# Tuning a minibinder against a Streptomyces WYL domain-containing protein

The target is a WYL domain-containing protein from an unclassified Streptomyces, possibly just one domain of it.

Target sequence: QGRLQPDHGASRVDGDARRAVVRLKAPLAEAARLVPPSAGVLEAESAESCRLSAGASSLDELSVHVLMMGIDFEVIEPPGLTVVLREARDRLTRALDGP

Starting binder: QDLFEQALDAAIRNARVLREERGDGRLTDEDWEAVRTAWEHYLEFHEVDVDDEDLESFERRVADYLR

Predicted complex (target, then binder):
């Protein structure tokens, strides 16, 4: 079944794509090479950091996209992305280290 | 108003940040490539159609603003 699940994000209207802003710990030039063009908008913050404003159909999908870029990052918004990432970390811990 | 002009404004903001970080107020060749690439990302993400003349004029228009 390929059906999208509804989500209760406090700032989100049902049916809209999920959005996130992350700080990428890389210069704009490096981020531009690693971030796929369709993933989002890059804005320089400093010589060594930039912001990515991205969207996807779900926060789970967003988390995968950000992880695949291979750049260290911090979540600016939304808090739900941090939750998804922590859950993914826990699953990876189990897969690699076991109970 | 115009998505192309909005993309150009975003590029100018990126260029301004990088210029201020250089201390001497000059963008390096790498800085210019980064600004152009991020501008292309903006255009792609928002599905903005541009013609070859717009693409060719990009660096001149950003440089004119920063003077």

All structures and binding outcomes here come from computation, with no experimental measurement behind them.

## 1. F45A

F45A is a predicted loss against the starting design, our first template (the best design so far). On the binder's second helix, F45 lies across target A39, G40 and V41, where a loop runs into a strand. Alanine only grazes V41. Small residues like alanine and glycine leave backbone exposed, and covering it probably takes a large side chain.

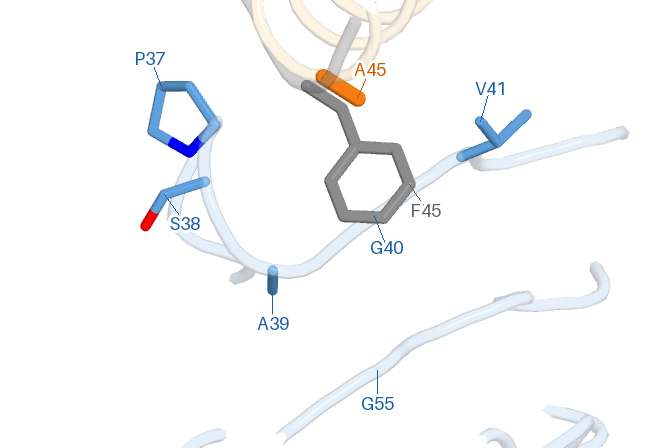
F45A near target S38 through V41, with the old side chain in gray, the new one in orange and target residues in blue. Throughout, dashed lines are the polar contacts of just the one model drawn; the text follows the consensus of the predictions, so the two can differ.

## 2. R13M and A38K

Together, R13M and A38K give a large predicted loss, and the binder cannot be placed reliably. In the template, R13 on helix 1 only brushes target E43, while A38 on helix 2 sits against target L28. A long, charged lysine seems ill-suited to that hydrophobic contact, but this mutant cannot separate the two changes.

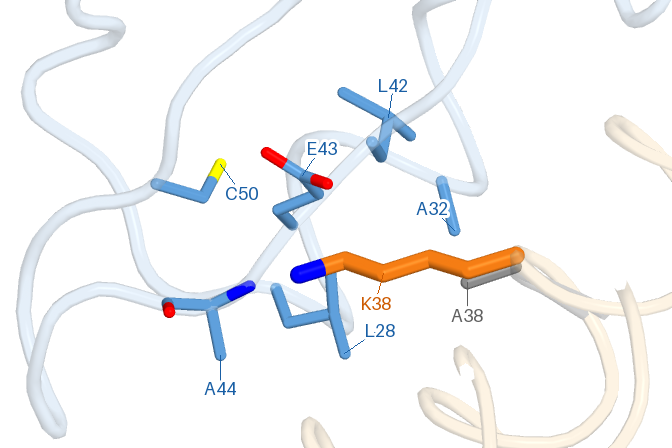
A38K laid onto the earlier pose, near target L28, A32 and L42.

## 3. Y65H

Y65H comes out ahead in the prediction and becomes the template. Position 65 is on helix 3, where neither tyrosine nor histidine makes lasting contact with the target. The contacts don't explain the gain, though an indirect effect through the binder's fold is possible.

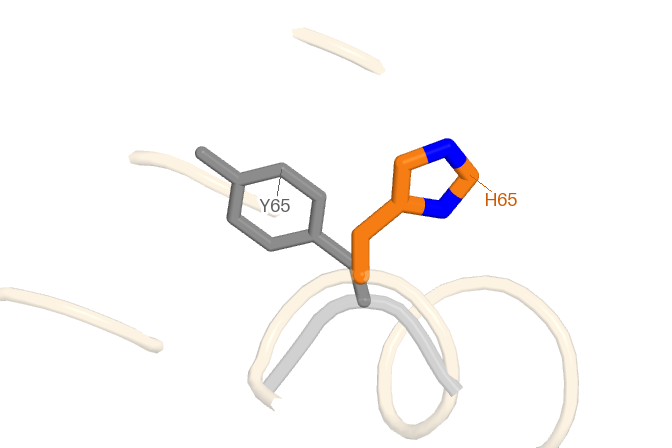
Y65H, with the old binder laid onto the new pose and no target residue close enough to draw.

## 4. Y42D and H46F

With Y42D and H46F, the modelled interface deteriorates sharply and no dependable binding mode remains. Both positions are on helix 2, where the template's Y42 rests on target V41 and H46 just reaches it. Aspartate puts a charge beside that nonpolar side chain, and phenylalanine removes histidine's hydrogen-bonding groups. Either could be responsible.

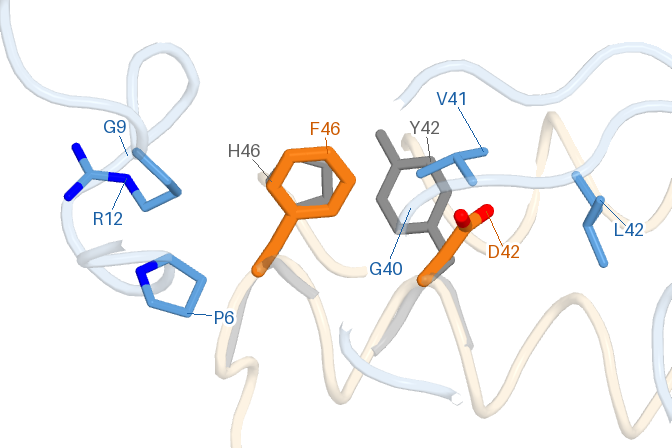
Y42D and H46F laid onto the earlier pose, near target R12, G40 and V41.

## 5. H41R and F45L

The mutant carrying H41R and F45L is predicted to bind more weakly. Binder H41 contacts target A32, V35 and P37 and hydrogen-bonds to the V35 backbone. Arginine keeps all that, reaches L42, and adds bonds to the P36 and G40 backbones.

Meanwhile, L45 touches target S38 and G40 but gives up A39 and V41, and binder N14 loses its bond to the target's L42 backbone. Those losses may outweigh arginine's additions, though neither change is isolated.

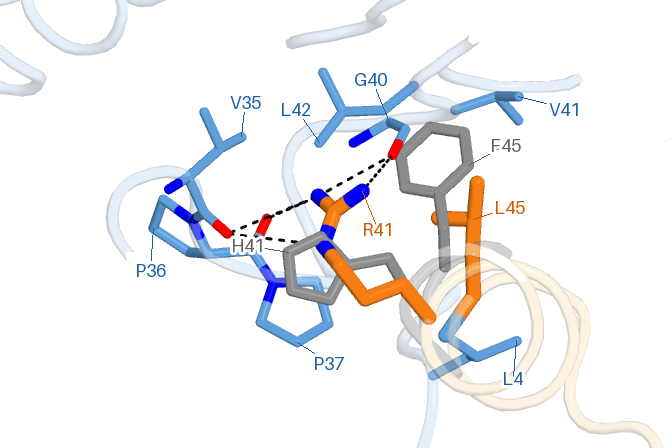
H41R and F45L beside target V35, P36, P37 and G40 through L42.

## 6. F45R

Predicted affinity is lower with F45R. Arginine hydrogen-bonds to the backbone of target S38 and lies against S38 and G40, but no longer covers A39 and V41. On this template, the new polar bond apparently does not make up for the ring's broad nonpolar surface.

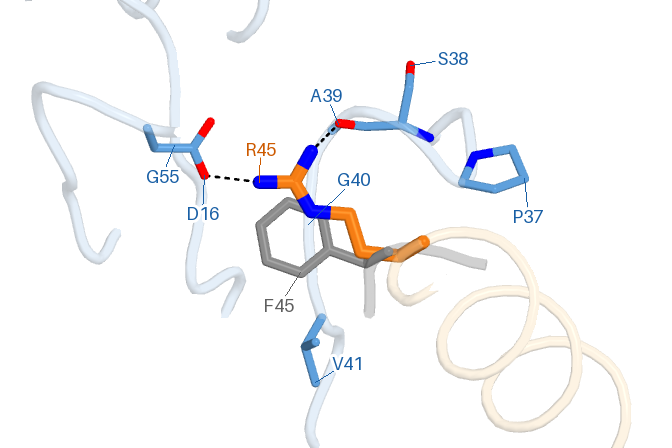
F45R among target D16 and P37 through V41.

## 7. N14Y and H46Y

N14Y with H46Y comes out far behind in the prediction, leaving the binder's position uncertain. N14, on helix 1, touches target L28 and hydrogen-bonds to the backbones of L42 and A44. Asparagine's amide can both donate and accept, which suits an exposed strand edge, and tyrosine cannot copy that geometry. However, H46 beside target V41 is also replaced, so the cause is unresolved.

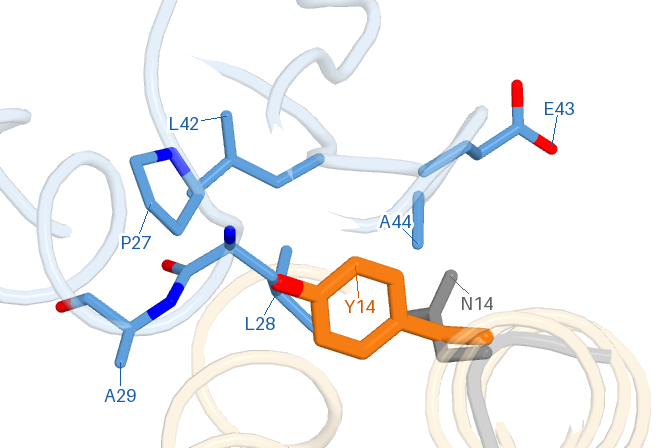
N14Y laid onto the earlier pose, near target L28 and L42 through A44.

## 8. Y42V

Y42V is a predicted loss. Both tyrosine and valine contact target V41, so the partner stays the same. The shorter valine may bury less of it, and its branching near the backbone is also less favorable in a helix.

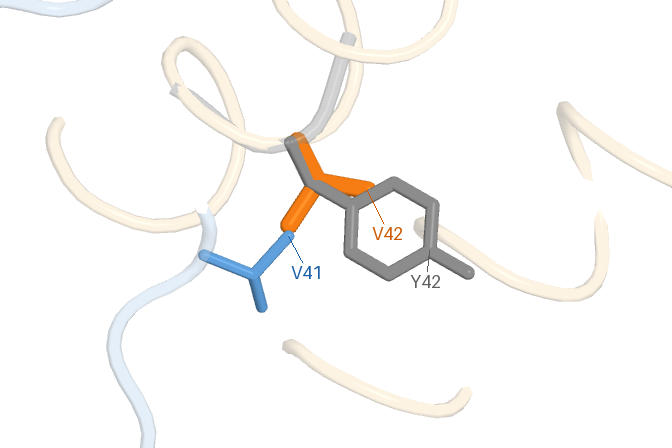
Y42V next to target V41.

## 9. R13F

The modelled interface deteriorates with R13F. In the current template, binder R13 forms a salt bridge with target E43. Phenylalanine only skims E43 and A44, although binder N14 picks up a contact with A44. Losing the charge pair is the likely cost, since a nonpolar ring offers glutamate little.

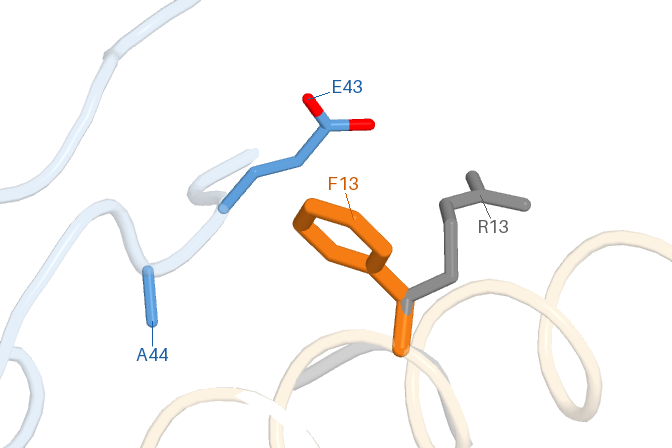
R13F beside target E43 and A44.

## 10. N14Q and E47Y

Combining N14Q and E47Y brings a large predicted loss and an unreliable placement. Binder E47 lies in a loop and has no persistent target contact, whereas N14 bonds to the target's L42 and A44 backbones. Glutamine keeps the amide but is one carbon longer, which could put it out of register with the strand. That makes N14Q the likelier cause, without clearing E47Y.

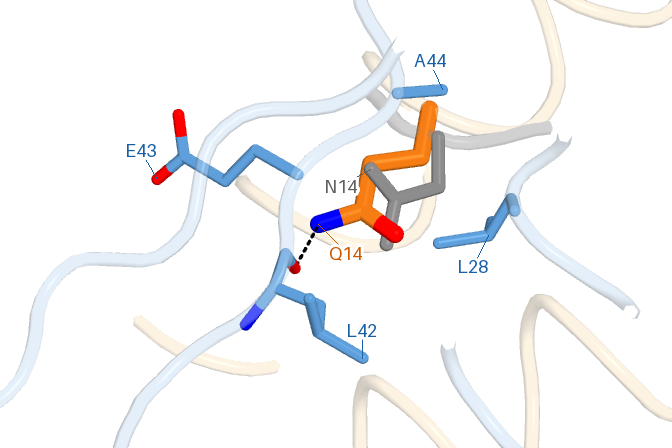
N14Q near target L28, L42, E43 and A44.

## 11. H46R

H46R alone is predicted to bind far more weakly, with no trustworthy arrangement of the complex. Binder H46 makes only glancing contact with target V41, so the contacts don't explain a drop this large. Mutants 4 and 7 also replace it with something bigger and fare similarly, hinting at limited room or a structural role, though both carry a second change.

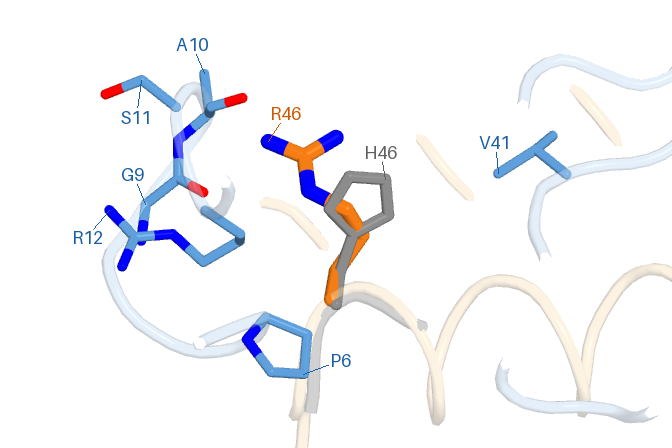
H46R laid onto the earlier pose, near target G9 through R12 and V41.

## 12. H41N and E47G

Predicted affinity is much lower with H41N and E47G, and the binder has no well-defined place on the target. Asparagine may be too small to span target A32, V35 and P37 while bonding to the V35 backbone, as histidine does and arginine can. Glycine could also loosen the binder's loop at 47, so the effects cannot be separated.

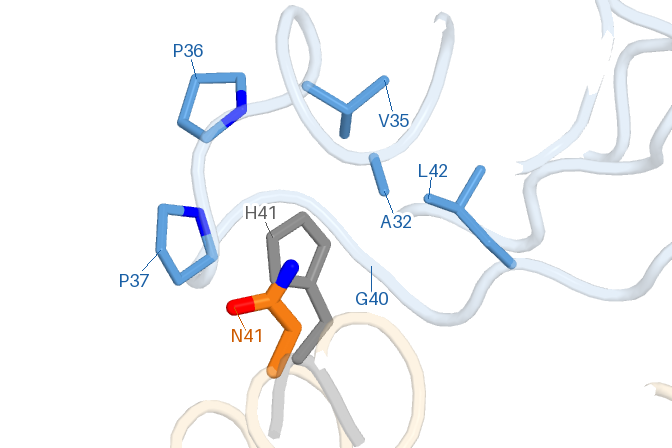
H41N laid onto the earlier pose, near target A32, V35 and P37.

## 13. T37L

The modelled interface improves with T37L, which is carried forward alongside Y65H. Both threonine and leucine at this helix 2 position contact A32 on the target's helix. Leucine probably covers the alanine's methyl group better, brings no hydroxyl to bury, and is more comfortable in a helix.

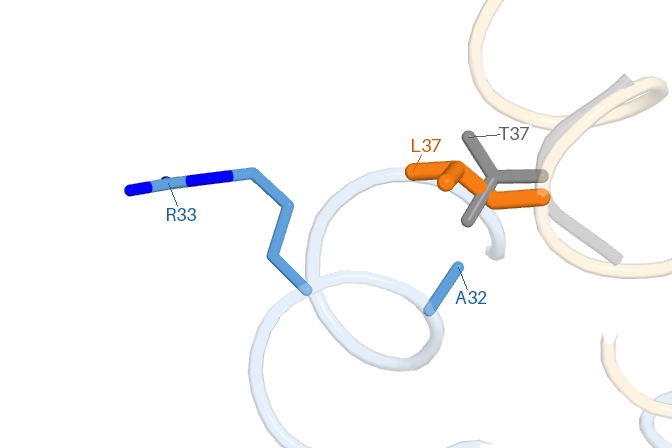
T37L beside target A32 and R33.

## 14. A10L and A34G

A10L with A34G is a predicted gain, and both join the template. On helix 1, A10 has no regular target contact, while leucine reaches target V41 and E43. On helix 2, glycine retains only a light touch on target L28 and A29, where alanine sat firmly.

Elsewhere, binder L18 now meets target A44, and binder H41 adds a bond to the target's A32 backbone. Leucine may supply useful burial, and glycine may let the helix settle closer, but neither is tested alone.

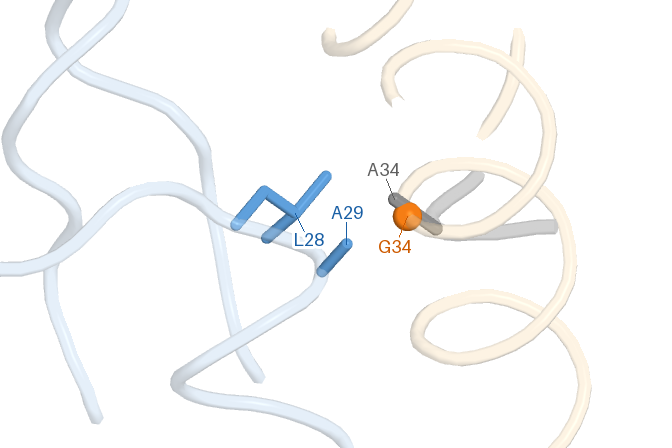
A34G facing target L28 and A29.

## 15. N14I

N14I comes out far behind in the prediction. Isoleucine still touches target L28 and E43, but loses contact with A44 and the hydrogen bonds to the L42 and A44 backbones. Binder L10 also comes away from target V41. This single change is the clearest evidence that the strand edge needs a polar partner, and it fits the tyrosine and glutamine results if exact reach matters too.

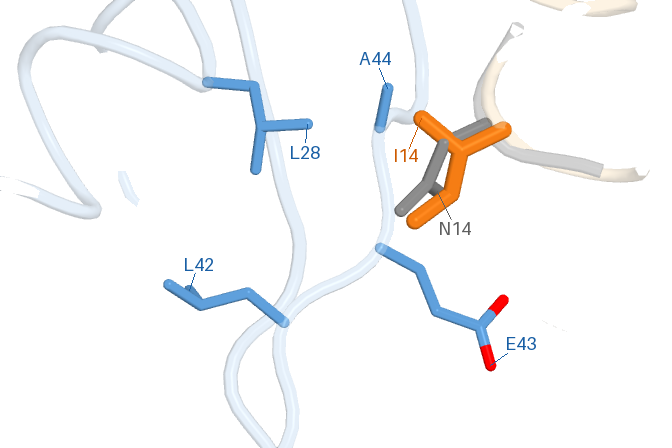
N14I against target L28 and L42 through A44.

## 16. V17T and F45R

V17T with F45R leaves predicted affinity about the same, so the template stays. On helix 1, threonine keeps valine's contacts with target A44 and E45. F45 in this template covers target S38, A39 and G40. Arginine instead touches target V13 and G40, bonds to the S38 backbone and forms a salt bridge with target D16. That bridge, absent in mutant 6, may offset the missing ring.

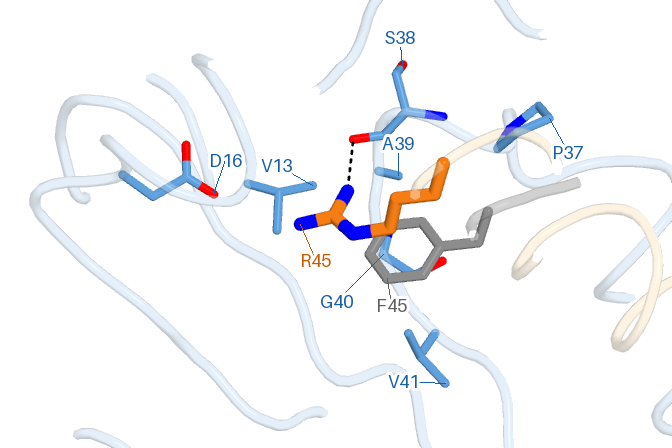
F45R among target V13, D16 and P37 through V41.

## 17. V17T

V17T alone is neutral in the prediction and is not kept. Threonine has nearly valine's shape and meets the same target A44 and E45, although binder L10 loses its contact with target V41. This suggests that F45R is also roughly neutral on this template, despite its earlier predicted loss.

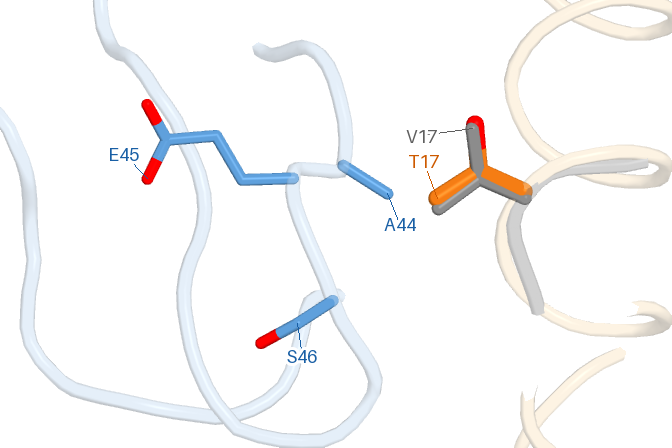
V17T beside target A44, E45 and S46.

## 18. E21A

The modelled interface is essentially level with E21A, and the template is unchanged. On helix 1, E21 touches target S46 and A47 and hydrogen-bonds to the A47 backbone. Alanine keeps only the A47 contact. The bond probably adds little because water can replace it at the rim of the interface.

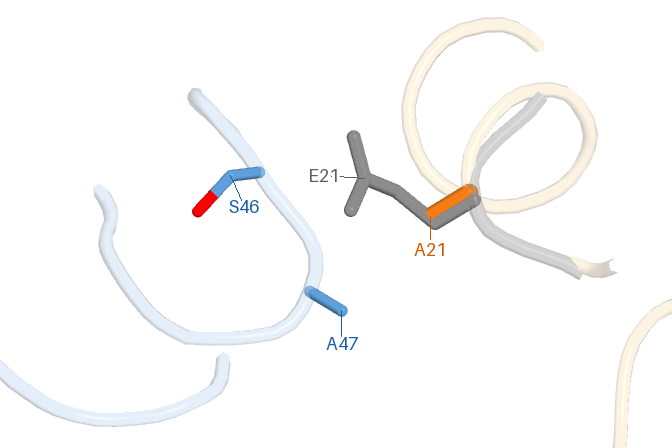
E21A near target S46 and A47.

## What the predictions favor

The best design is mutant 14, carrying A10L, A34G, T37L and Y65H. It comes out far ahead of the start in the prediction, with a confidently modelled interface.

Final binder: QDLFEQALDLAIRNARVLREERGDGRLTDEDWEGVRLAWEHYLEFHEVDVDDEDLESFERRVADHLR

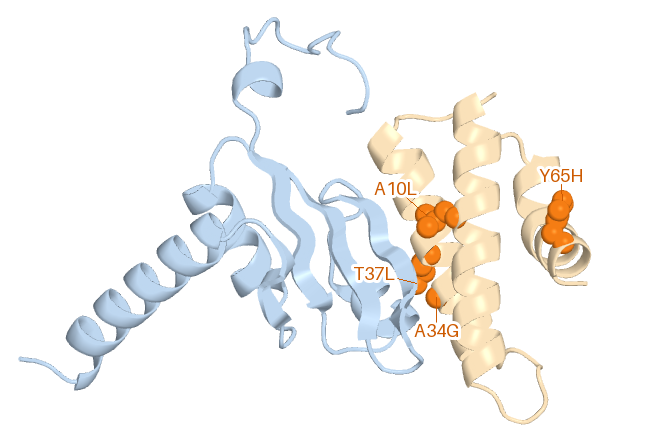
The final complex, with the target in pale blue, the binder in pale orange and side chains that differ from the start as orange spheres.

Along the target's strand, the predictions favor asparagine at binder position 14, bonding to the L42 and A44 backbones. Around it, they favor arginine at 13 over phenylalanine near target E43, tyrosine at 42 over valine against target V41, and leucine at 10, tested only together with glycine at 34.

Against the target's helix, they favor leucine at binder 37 over target A32, while the best design keeps small residues at 34 and 38 facing target L28. The target's loop appears to want histidine at binder 41, bonding to exposed backbone, and a large residue at 45. Phenylalanine serves there, and arginine matches it only in the model where it reaches target D16.

Binder positions 17 and 21 tolerate threonine and alanine, respectively, while histidine is favored at 46 and 65 for reasons the contacts leave open. The predictions argue against replacing N14 or H46 and against shrinking Y42 or F45. Lysine at 38, aspartate at 42 and asparagine at 41 are also suspect, though each appears only in a double mutant.